Minibinder design against a Rhodobacterales MarR family regulator

The target is a MarR family winged helix-turn-helix transcriptional regulator from Rhodobacterales, or possibly one domain of it.

Target sequence: MADSANYSEQLQPDVPLNRLVTYRIARLHAKLNSQATRILKENGKLSLMQWRVLVIVNATENATHSKIAAQTQIDGGQISRCVKSMIAADLLLAEVDQADHRQINLRMTSKAKAMFQQALPAMRKRQSYFAKALPEEQHDILITALDTLDAMTELSSFPD

The site is mostly helical. Target Tyr23 to Lys41 mixes small side chains such as Ala30 and Ser34 with basic ones such as Arg27 and Arg38, while Ser47 to Gln50 and Gln78 to Ser85 form a neighbouring patch. The binder is a 64-residue minibinder with three helices.

Starting design: QPTLFEAAEEAIIRLFERQPDNEVVMSLFQRVNNLDGLSDADPEIAAEKEALAREVLEYVAASR

In silico complex, binder last:
């Protein structure tokens, strides 16, 4: 008989919510996004979604919808909607690939480059603070713990 | 002057900063974040933004 009581005990009502790892990851994710949203509004007037797309387009030769979706971990339908909106706002250009006419490549407009360059120093500074916030040992432990949790998400069931 | 959506975004970010353990606030912020930057020229997107903005502002007002 599956013992969901043992898994549920790790989610126990008598365990404070702020000590549940899955909740803490979700909350940290939201806090990171809130902080980034403020920085991007003040520097470059980009949304967080626009910023993420532009980072990938800037770093990727022949960026496509699928490459952006794969690297951002965002649903392909949401990426398509965001890219369509960014083209309409003159932030992206869609061009047919000369070598493969079925492939559509995305690149930044000069407008987007200017906005991206305004945001980039502040976002790099933020990243530098996070990179320095954890001593190397804590950083390695955290990465290992995140890898463990990633592996758990590959399970399709939780047998005894 | 901020749009309705921009006012809602500022309001929910401020509320989340004060109530980071409130799951409703966290969810509203994430939903706002998913629409931020999408073009109002698409009527479907404009309607989504307006509906969410009104939901957010109503919630914030009720939480006072």
């Amino acid at each position: 008989m599956a013992d969901s009581a043992n898994y549920s005990e790790q989610l126990q009502p008598d365990v404070p919510l702020n000590r549940l790892v899955t909740y803490r990851i979700a909350r940290l994710h939201a806090k990171l996004n809130s902080q980034a949203t403020r920085i991007l509004k003040e520097n470059g007037k980009l949304s967080l979604m626009q910023w993420r797309v532009l980072v990938i387009v800037n770093a990727t030769e022949n960026a496509t919808h699928s490459k952006i979706a794969a690297q951002t971990q965002i649903d392909g339908g949401q990426i398509s909607r965001c890219v369509k909106s960014m083209i309409a706002a003159d932030l992206l250009l869609a061009e047919v690939d000369q070598a493969d006419h079925r492939q559509i490549n995305l690149r930044m407009t000069s407008k987007a480059k200017a906005m991206f360059q305004q945001a980039l120093p502040a976002m790099r500074k933020r990243q530098s603070y996070f990179a320095k916030a954890l001593p190397e040992e804590q950083h390695d432990i955290l990465i290992t713990a995140l890898d463990t949790l990633d592996a758990m998400t590959e399970l399709s069931s939780f047998p005894d | 002057q901020p749009t309705l959506f921009e006012a809602a975004e500022e309001a929910i970010i401020r509320l989340f900063e004060r109530q980071p353990d409130n799951e409703v606030v966290m969810s509203l912020f994430q939903r706002v974040n998913n629409l931020d930057g999408l073009s109002d020229a698409d009527p479907e997107i404009a309607a989504e933004k307006e509906a969410l903005a009104r939901e957010v502002l109503e919630y914030v007002a009720a939480s006072r």

All structures and effects on binding described here come from computation, not from laboratory measurement.

1. Variant E9D with G37Y has a predicted target affinity far lower than the starting design. In helix 1, the shorter Asp9 keeps the salt bridge to target Lys41 but stops packing against it. In the loop after helix 2, Tyr37 gains contacts with target Met49, Gln78 and Cys82, yet the backbone hydrogen bond to target Gln50 disappears, as do binder Asp36's bonds to target Lys41 and Ser47. The ring may displace the loop.

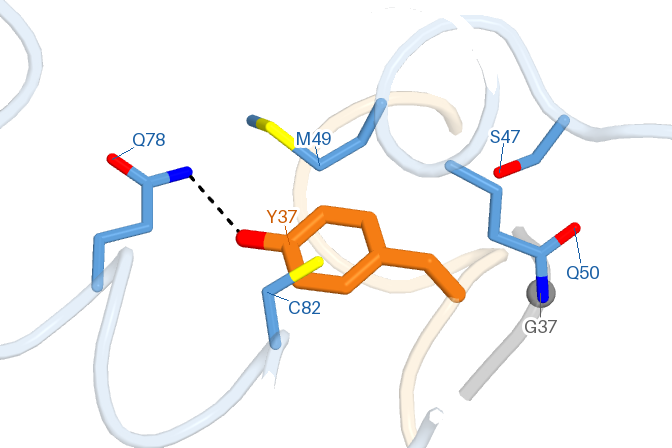
G37Y near target Met49, Gln50, Gln78 and Cys82, with the old side chain gray, the new one orange and target residues blue. Only one of the repeated predictions is pictured each time, with dashes for its possible hydrogen bonds; some don't hold up in repeat predictions, and the text doesn't count them.

2. When D21R and D36S are introduced, the modelled complex is far weaker, and the binder cannot be placed reliably. Both loop aspartates had salt bridges, Asp21 to target Arg27 and Asp36 to target Lys41. Removing both acids, and putting a positive charge near Arg27, probably spoils the charge match.

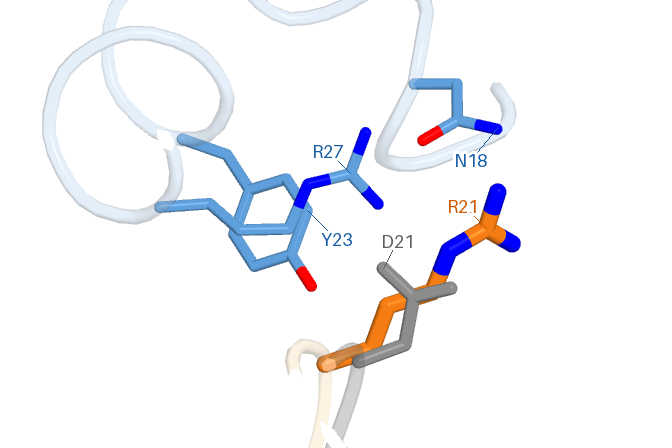
D21R with target Asn18, Tyr23 and Arg27.

3. Given Q30H and N33R in helix 2, the model would expect greatly diminished binding. His30 rests on target Ala30, which the glutamine only grazed, and Arg33 lies against target Leu48 as the asparagine did. These contacts do not explain the drop, though added positive charge may suit this basic surface poorly.

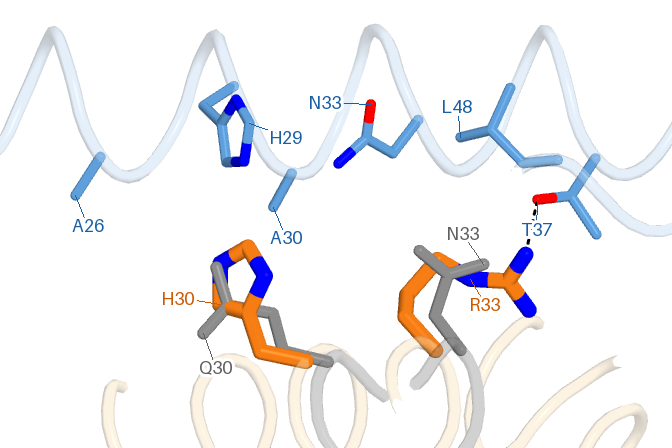
Q30H and N33R with target Ala30, Asn33, Thr37 and Leu48.

4. Next to the working design, still the starting sequence, the F16I and E48S variant is predicted to bind far worse. Phe16 in helix 1 covers target Ala30, Lys31 and Ser34, whereas the smaller Ile16 reaches only Ala30. Ser48 in helix 3 gives up the salt bridge to target Arg81, and binder Glu10 loses its bridge to target Arg38. Either change could be responsible.

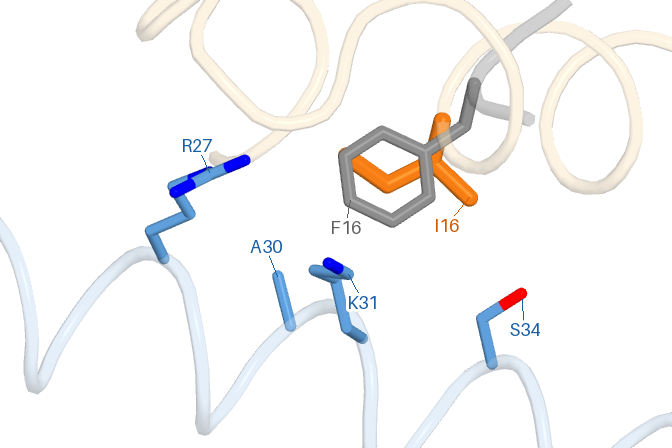
F16I with target Arg27, Ala30, Lys31 and Ser34.

5. The I13L and R14D mutant should, by prediction, bind the target more avidly than the working design. Leu13 extends the isoleucine's contact with target Arg38 to Ser34 and Thr37. Arg14 had placed a like charge beside Arg38, and Asp14 forms a salt bridge there instead. Binder Glu23 also gains a backbone hydrogen bond with target Ala5. Better packing and charge pairing plausibly both contribute, and both changes enter the working design.

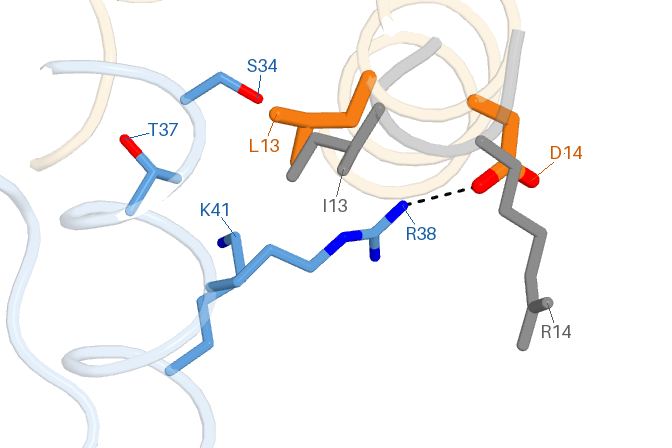
I13L and R14D with target Ser34, Thr37, Arg38 and Lys41.

6. For variant F16Y with V24K, computed affinity is far lower than for the working design. Tyr16 keeps the phenylalanine's packing and adds a hydrogen bond to the backbone of target Lys31. Lys24 in helix 2 loses the valine's contact with target Ala5, and binder Glu23 loses hydrogen bonds to target Ala5 and Tyr7. Loosening of this N-terminal segment may outweigh the new bond.

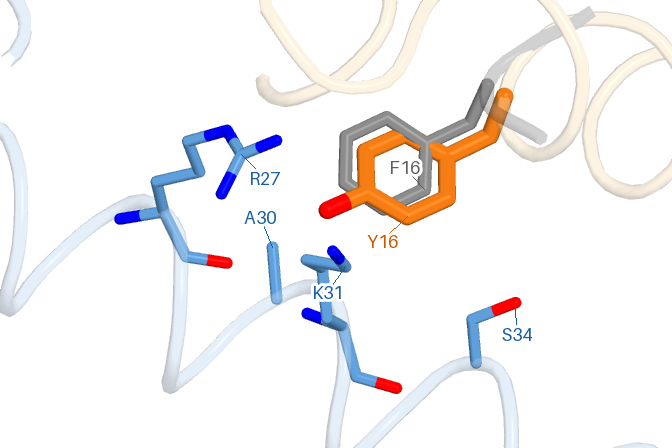
F16Y with target Arg27, Ala30, Lys31 and Ser34.

7. With Q19I and L38N introduced, the predicted complex is much weaker. Binder position 19, in the first loop, has no lasting target contact with either residue. Leu38 in the second loop nestles against target Met49, Arg81 and Cys82, while polar Asn38 only skims that patch, and binder Asn34 loses its backbone bond to target Gln78. Lost hydrophobic packing is the likelier cause.

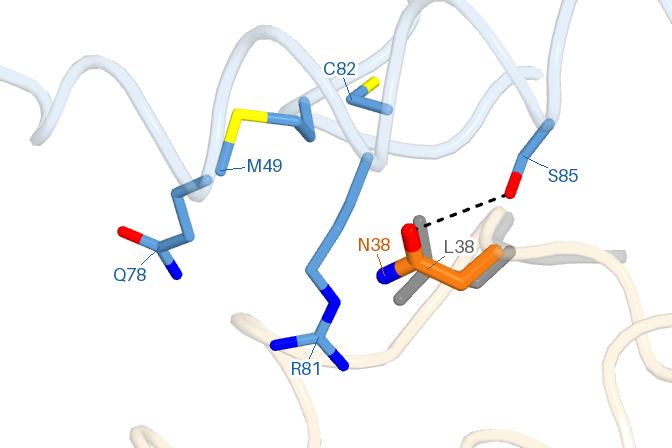
L38N with target Met49, Gln78, Arg81, Cys82 and Ser85.

8. Given E9Y and E48D, the model expects diminished binding. Tyr9 trades the salt bridge to target Lys41 for packing on target Thr37. Asp48 keeps the negative charge but no longer holds target Arg81, presumably because it is one methylene too short. The two effects cannot be separated here.

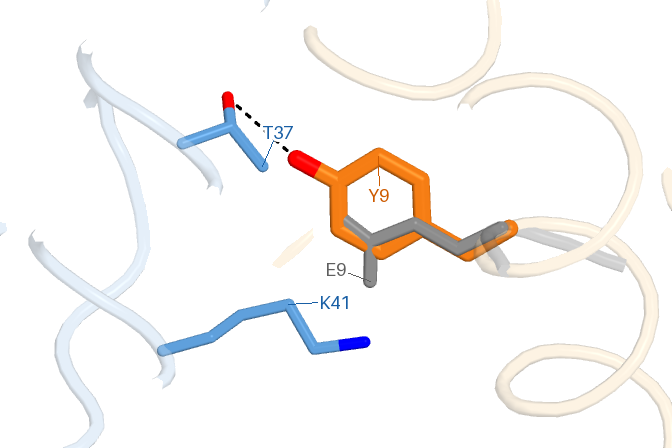
E9Y with target Thr37 and Lys41.

9. Compared with the working design, the M26W and F29N variant is predicted to bind worse. In helix 2, Trp26 keeps the methionine's contacts with target Ala26, Arg27 and Ala30 and adds Tyr23, but binder Glu23 and Val24 lose contacts with target Ala5. Asn29 gives up the phenylalanine's packing on target Asn33 and Ser34. Extra bulk at one position, added polarity at the other, or both may be to blame.

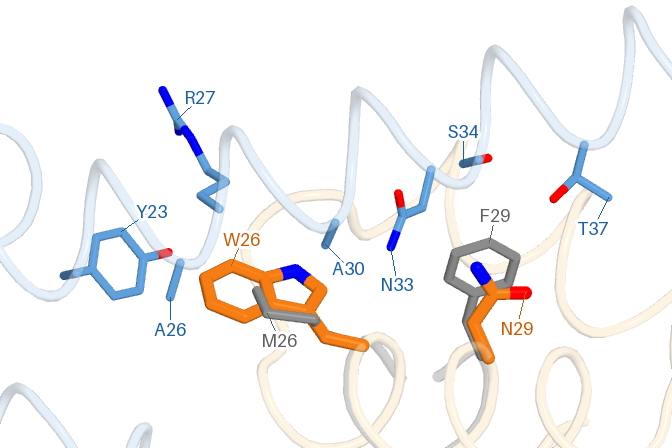
M26W and F29N with target Tyr23, Ala26, Arg27, Ala30, Asn33 and Ser34.

10. The D14E and E23N mutant is expected to bind less avidly than the working design. Glu14 has the aspartate's charge but forms no salt bridge with target Arg38, suggesting that length matters. Glu23, at the start of helix 2, had hydrogen bonded to target Ala5, Tyr7 and Ser8 and packed against target Tyr7 and Tyr23. The shorter, neutral Asn23 merely brushes Tyr23.

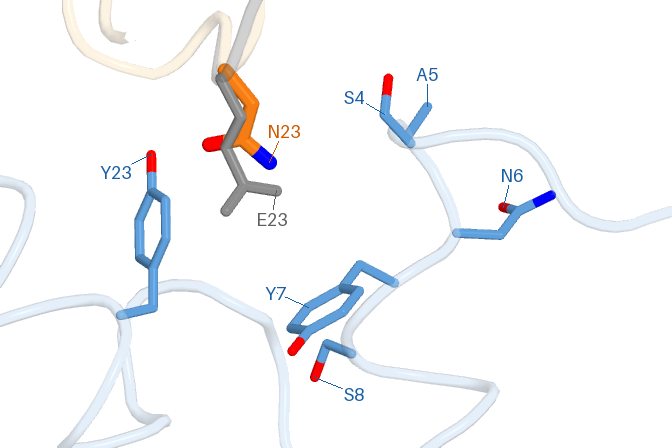
E23N with target Ala5, Tyr7, Ser8 and Tyr23.

11. Variant E9L with N33E has a higher predicted affinity than the working design. Leu9 gives up the salt bridge to target Lys41 and packs on target Thr37, whose methyl group offers a nonpolar partner. Binder Asn33 had only glancing contacts by this stage, whereas the longer Glu33 packs against target Asn33 and hydrogen bonds to it. Neither change can be credited alone, and both are carried into the working design.

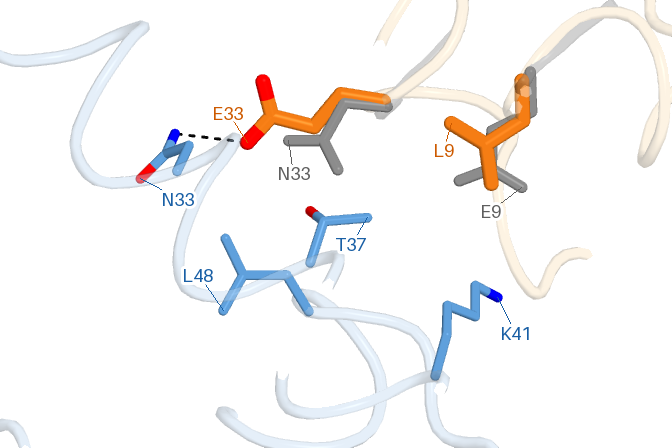
E9L and N33E with target Asn33, Thr37, Lys41 and Leu48.

12. When L9F and D36F are introduced, the computed complex is far weaker, with no dependable binding position. Leu9 had rested on target Thr37, and Asp36 had tied the second loop to target Lys41 and Ser47. Phenylalanine cannot replace that salt bridge, and two new rings may crowd the area.

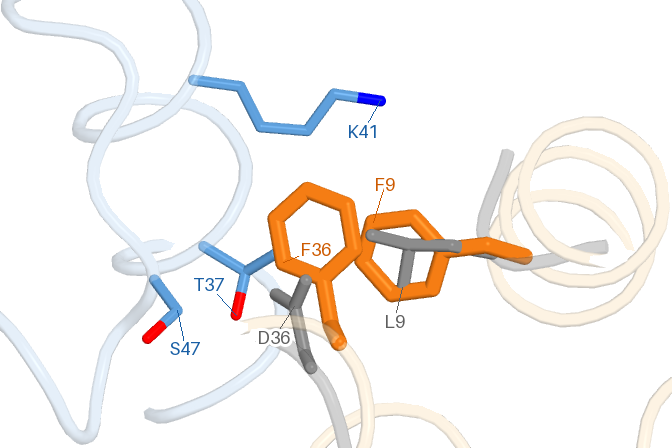
L9F and D36F with target Thr37, Lys41 and Ser47.

13. Given F29L and S39D, the model would expect binding to be about unaltered. Leu29 loses the ring's packing on target Asn33 and Ser34, while binder Glu33 moves its hydrogen bond from target Asn33 to Thr37. In the second loop, Asp39 keeps the serine's packing and backbone bond with target Ser85, which may explain why it is tolerated. The working design stays as it is.

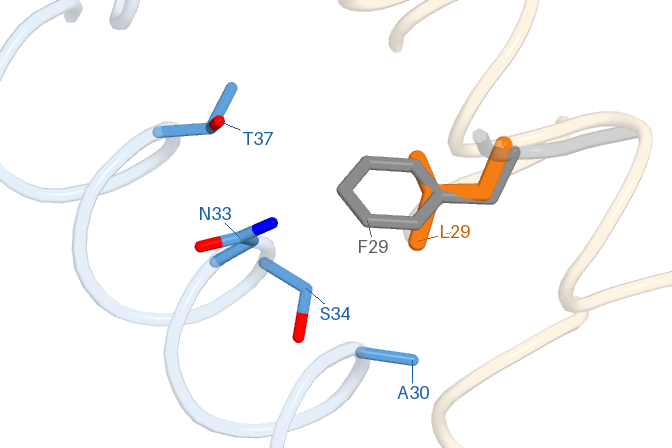
F29L with target Ala30, Asn33, Ser34 and Thr37.

14. Next to the working design, the Q1G and F29L variant is predicted to bind about equally well. Binder residue 1 has no regular target contact in either form, so this candidate nearly isolates F29L. Again Leu29 only grazes target Ala30 and Ser34, and binder Glu33 turns to target Thr37. The aromatic ring appears dispensable, but neither change is kept.

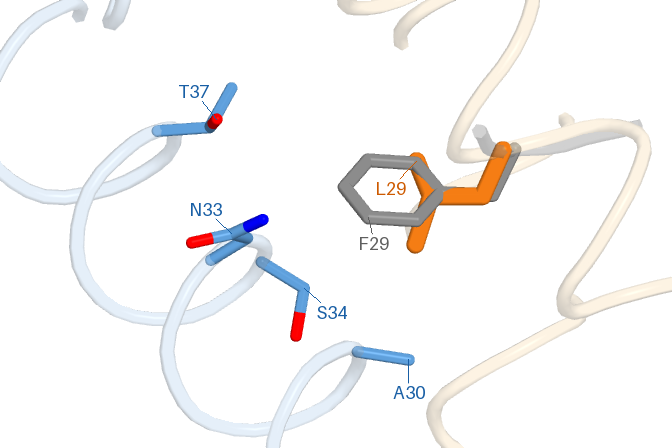
F29L with target Ala30, Asn33, Ser34 and Thr37.

15. The E33D and L35K mutant should bind much as the working design does, according to the model. Asp33 hydrogen bonds to target Thr37 in place of target Asn33. At the end of helix 2, Leu35 had little contact with the target, and Lys35 brings a like charge near target Arg81. That carries no evident net cost, perhaps because lysine can flex away. Neither change is adopted.

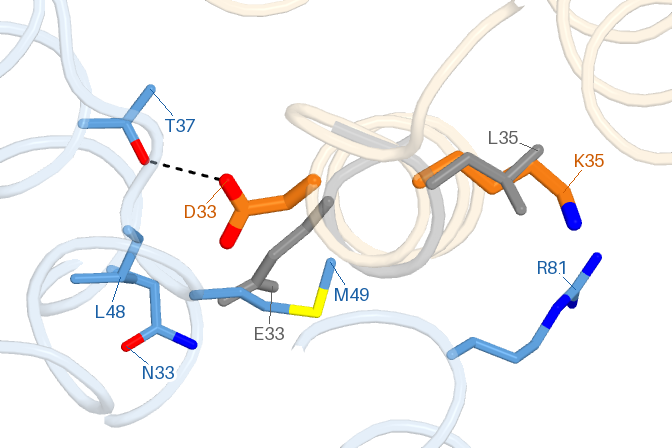
E33D and L35K with target Asn33, Thr37, Met49 and Arg81.

16. For variant D36Q with S39Y, predicted affinity is far lower than for the working design. Neutral Gln36 loses the aspartate's contacts with target Lys41 and Ser47. Tyr39 packs on target Ser85 and Ala89 but lacks the backbone bond to Ser85, and binder Leu38 slips off target Met49. The second loop appears to lose its seating.

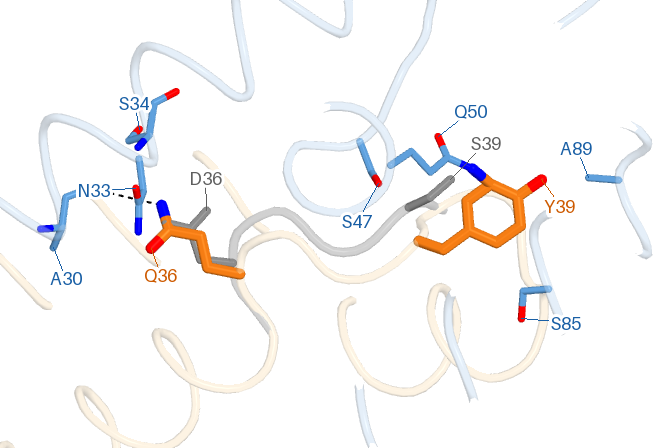
D36Q and S39Y with target Ser47, Gln50, Ser85 and Ala89, the old binder laid onto the new pose.

17. With E17D and G37R introduced, the modelled complex is much weaker, and its arrangement is uncertain. Glu17 in helix 1 had a salt bridge to target Arg38, which aspartate may be too short to make. Gly37 had a backbone bond to target Gln50, and arginine, like tyrosine earlier, may be too large there.

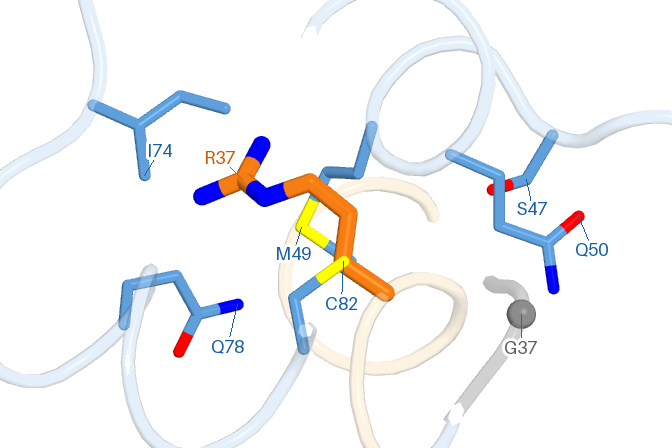
G37R with target Met49, Gln50, Gln78 and Cys82, the variant laid onto the earlier design's pose.

18. Given N22L and E33A, the model expects sharply diminished binding. Leu22 in the first loop loses the asparagine's contact with target Ala5, and neighbouring Glu23 loses its hydrogen bonds to target Tyr7 and Ser8. Ala33 can neither reach target Asn33 nor hydrogen bond through its side chain. Either loss could account for the result.

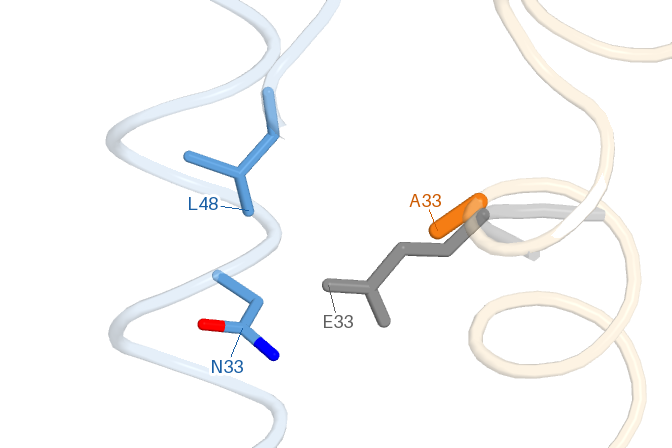
E33A with target Asn33 and Leu48.

The best design overall is candidate 11, carrying E9L, I13L, R14D and N33E. It is predicted to bind far better than the starting design, with a confidently modelled interface.

Final design: QPTLFEAALEAILDLFERQPDNEVVMSLFQRVENLDGLSDADPEIAAEKEALAREVLEYVAASR

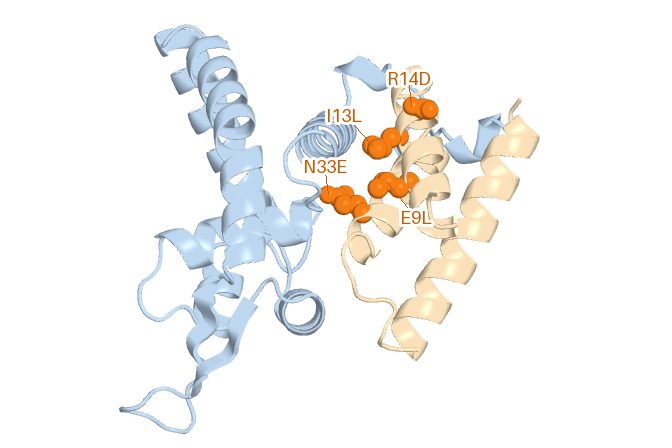
The final complex, with the target pale blue, the binder pale orange and side chains that differ from the start as orange spheres.

The predictions favor an acidic binder face around a nonpolar strip, though the paired changes make most single-position preferences inferences. Binder Glu10, Asp14 and Glu17 surround target Arg38, while binder Asp21, Asp36 and Glu48 pair with target Arg27, Lys41 and Arg81, respectively. Length seems to matter along with charge, favoring aspartate at 14 and glutamate at 48.

Binder Leu9, Leu13, Phe16 and Met26 supply the packing along target Ala26 to Arg38. Binder position 29 accepts phenylalanine or leucine, and position 33 suits either acid, hydrogen bonded to target Asn33 or Thr37. Binder Asn22, Glu23 and Val24 are best retained for the target's N-terminal segment. In the binder's second loop, the predictions favor glycine at 37, leucine at 38 against target Met49, Arg81 and Cys82, and serine or aspartate at 39.

They disfavor positive charge beside target Arg27 or Arg38, removal of the loop aspartates, a polar residue at binder position 38, and bulky side chains at binder positions 36, 37 and 39, where new contacts do not appear to make up for lost backbone hydrogen bonds.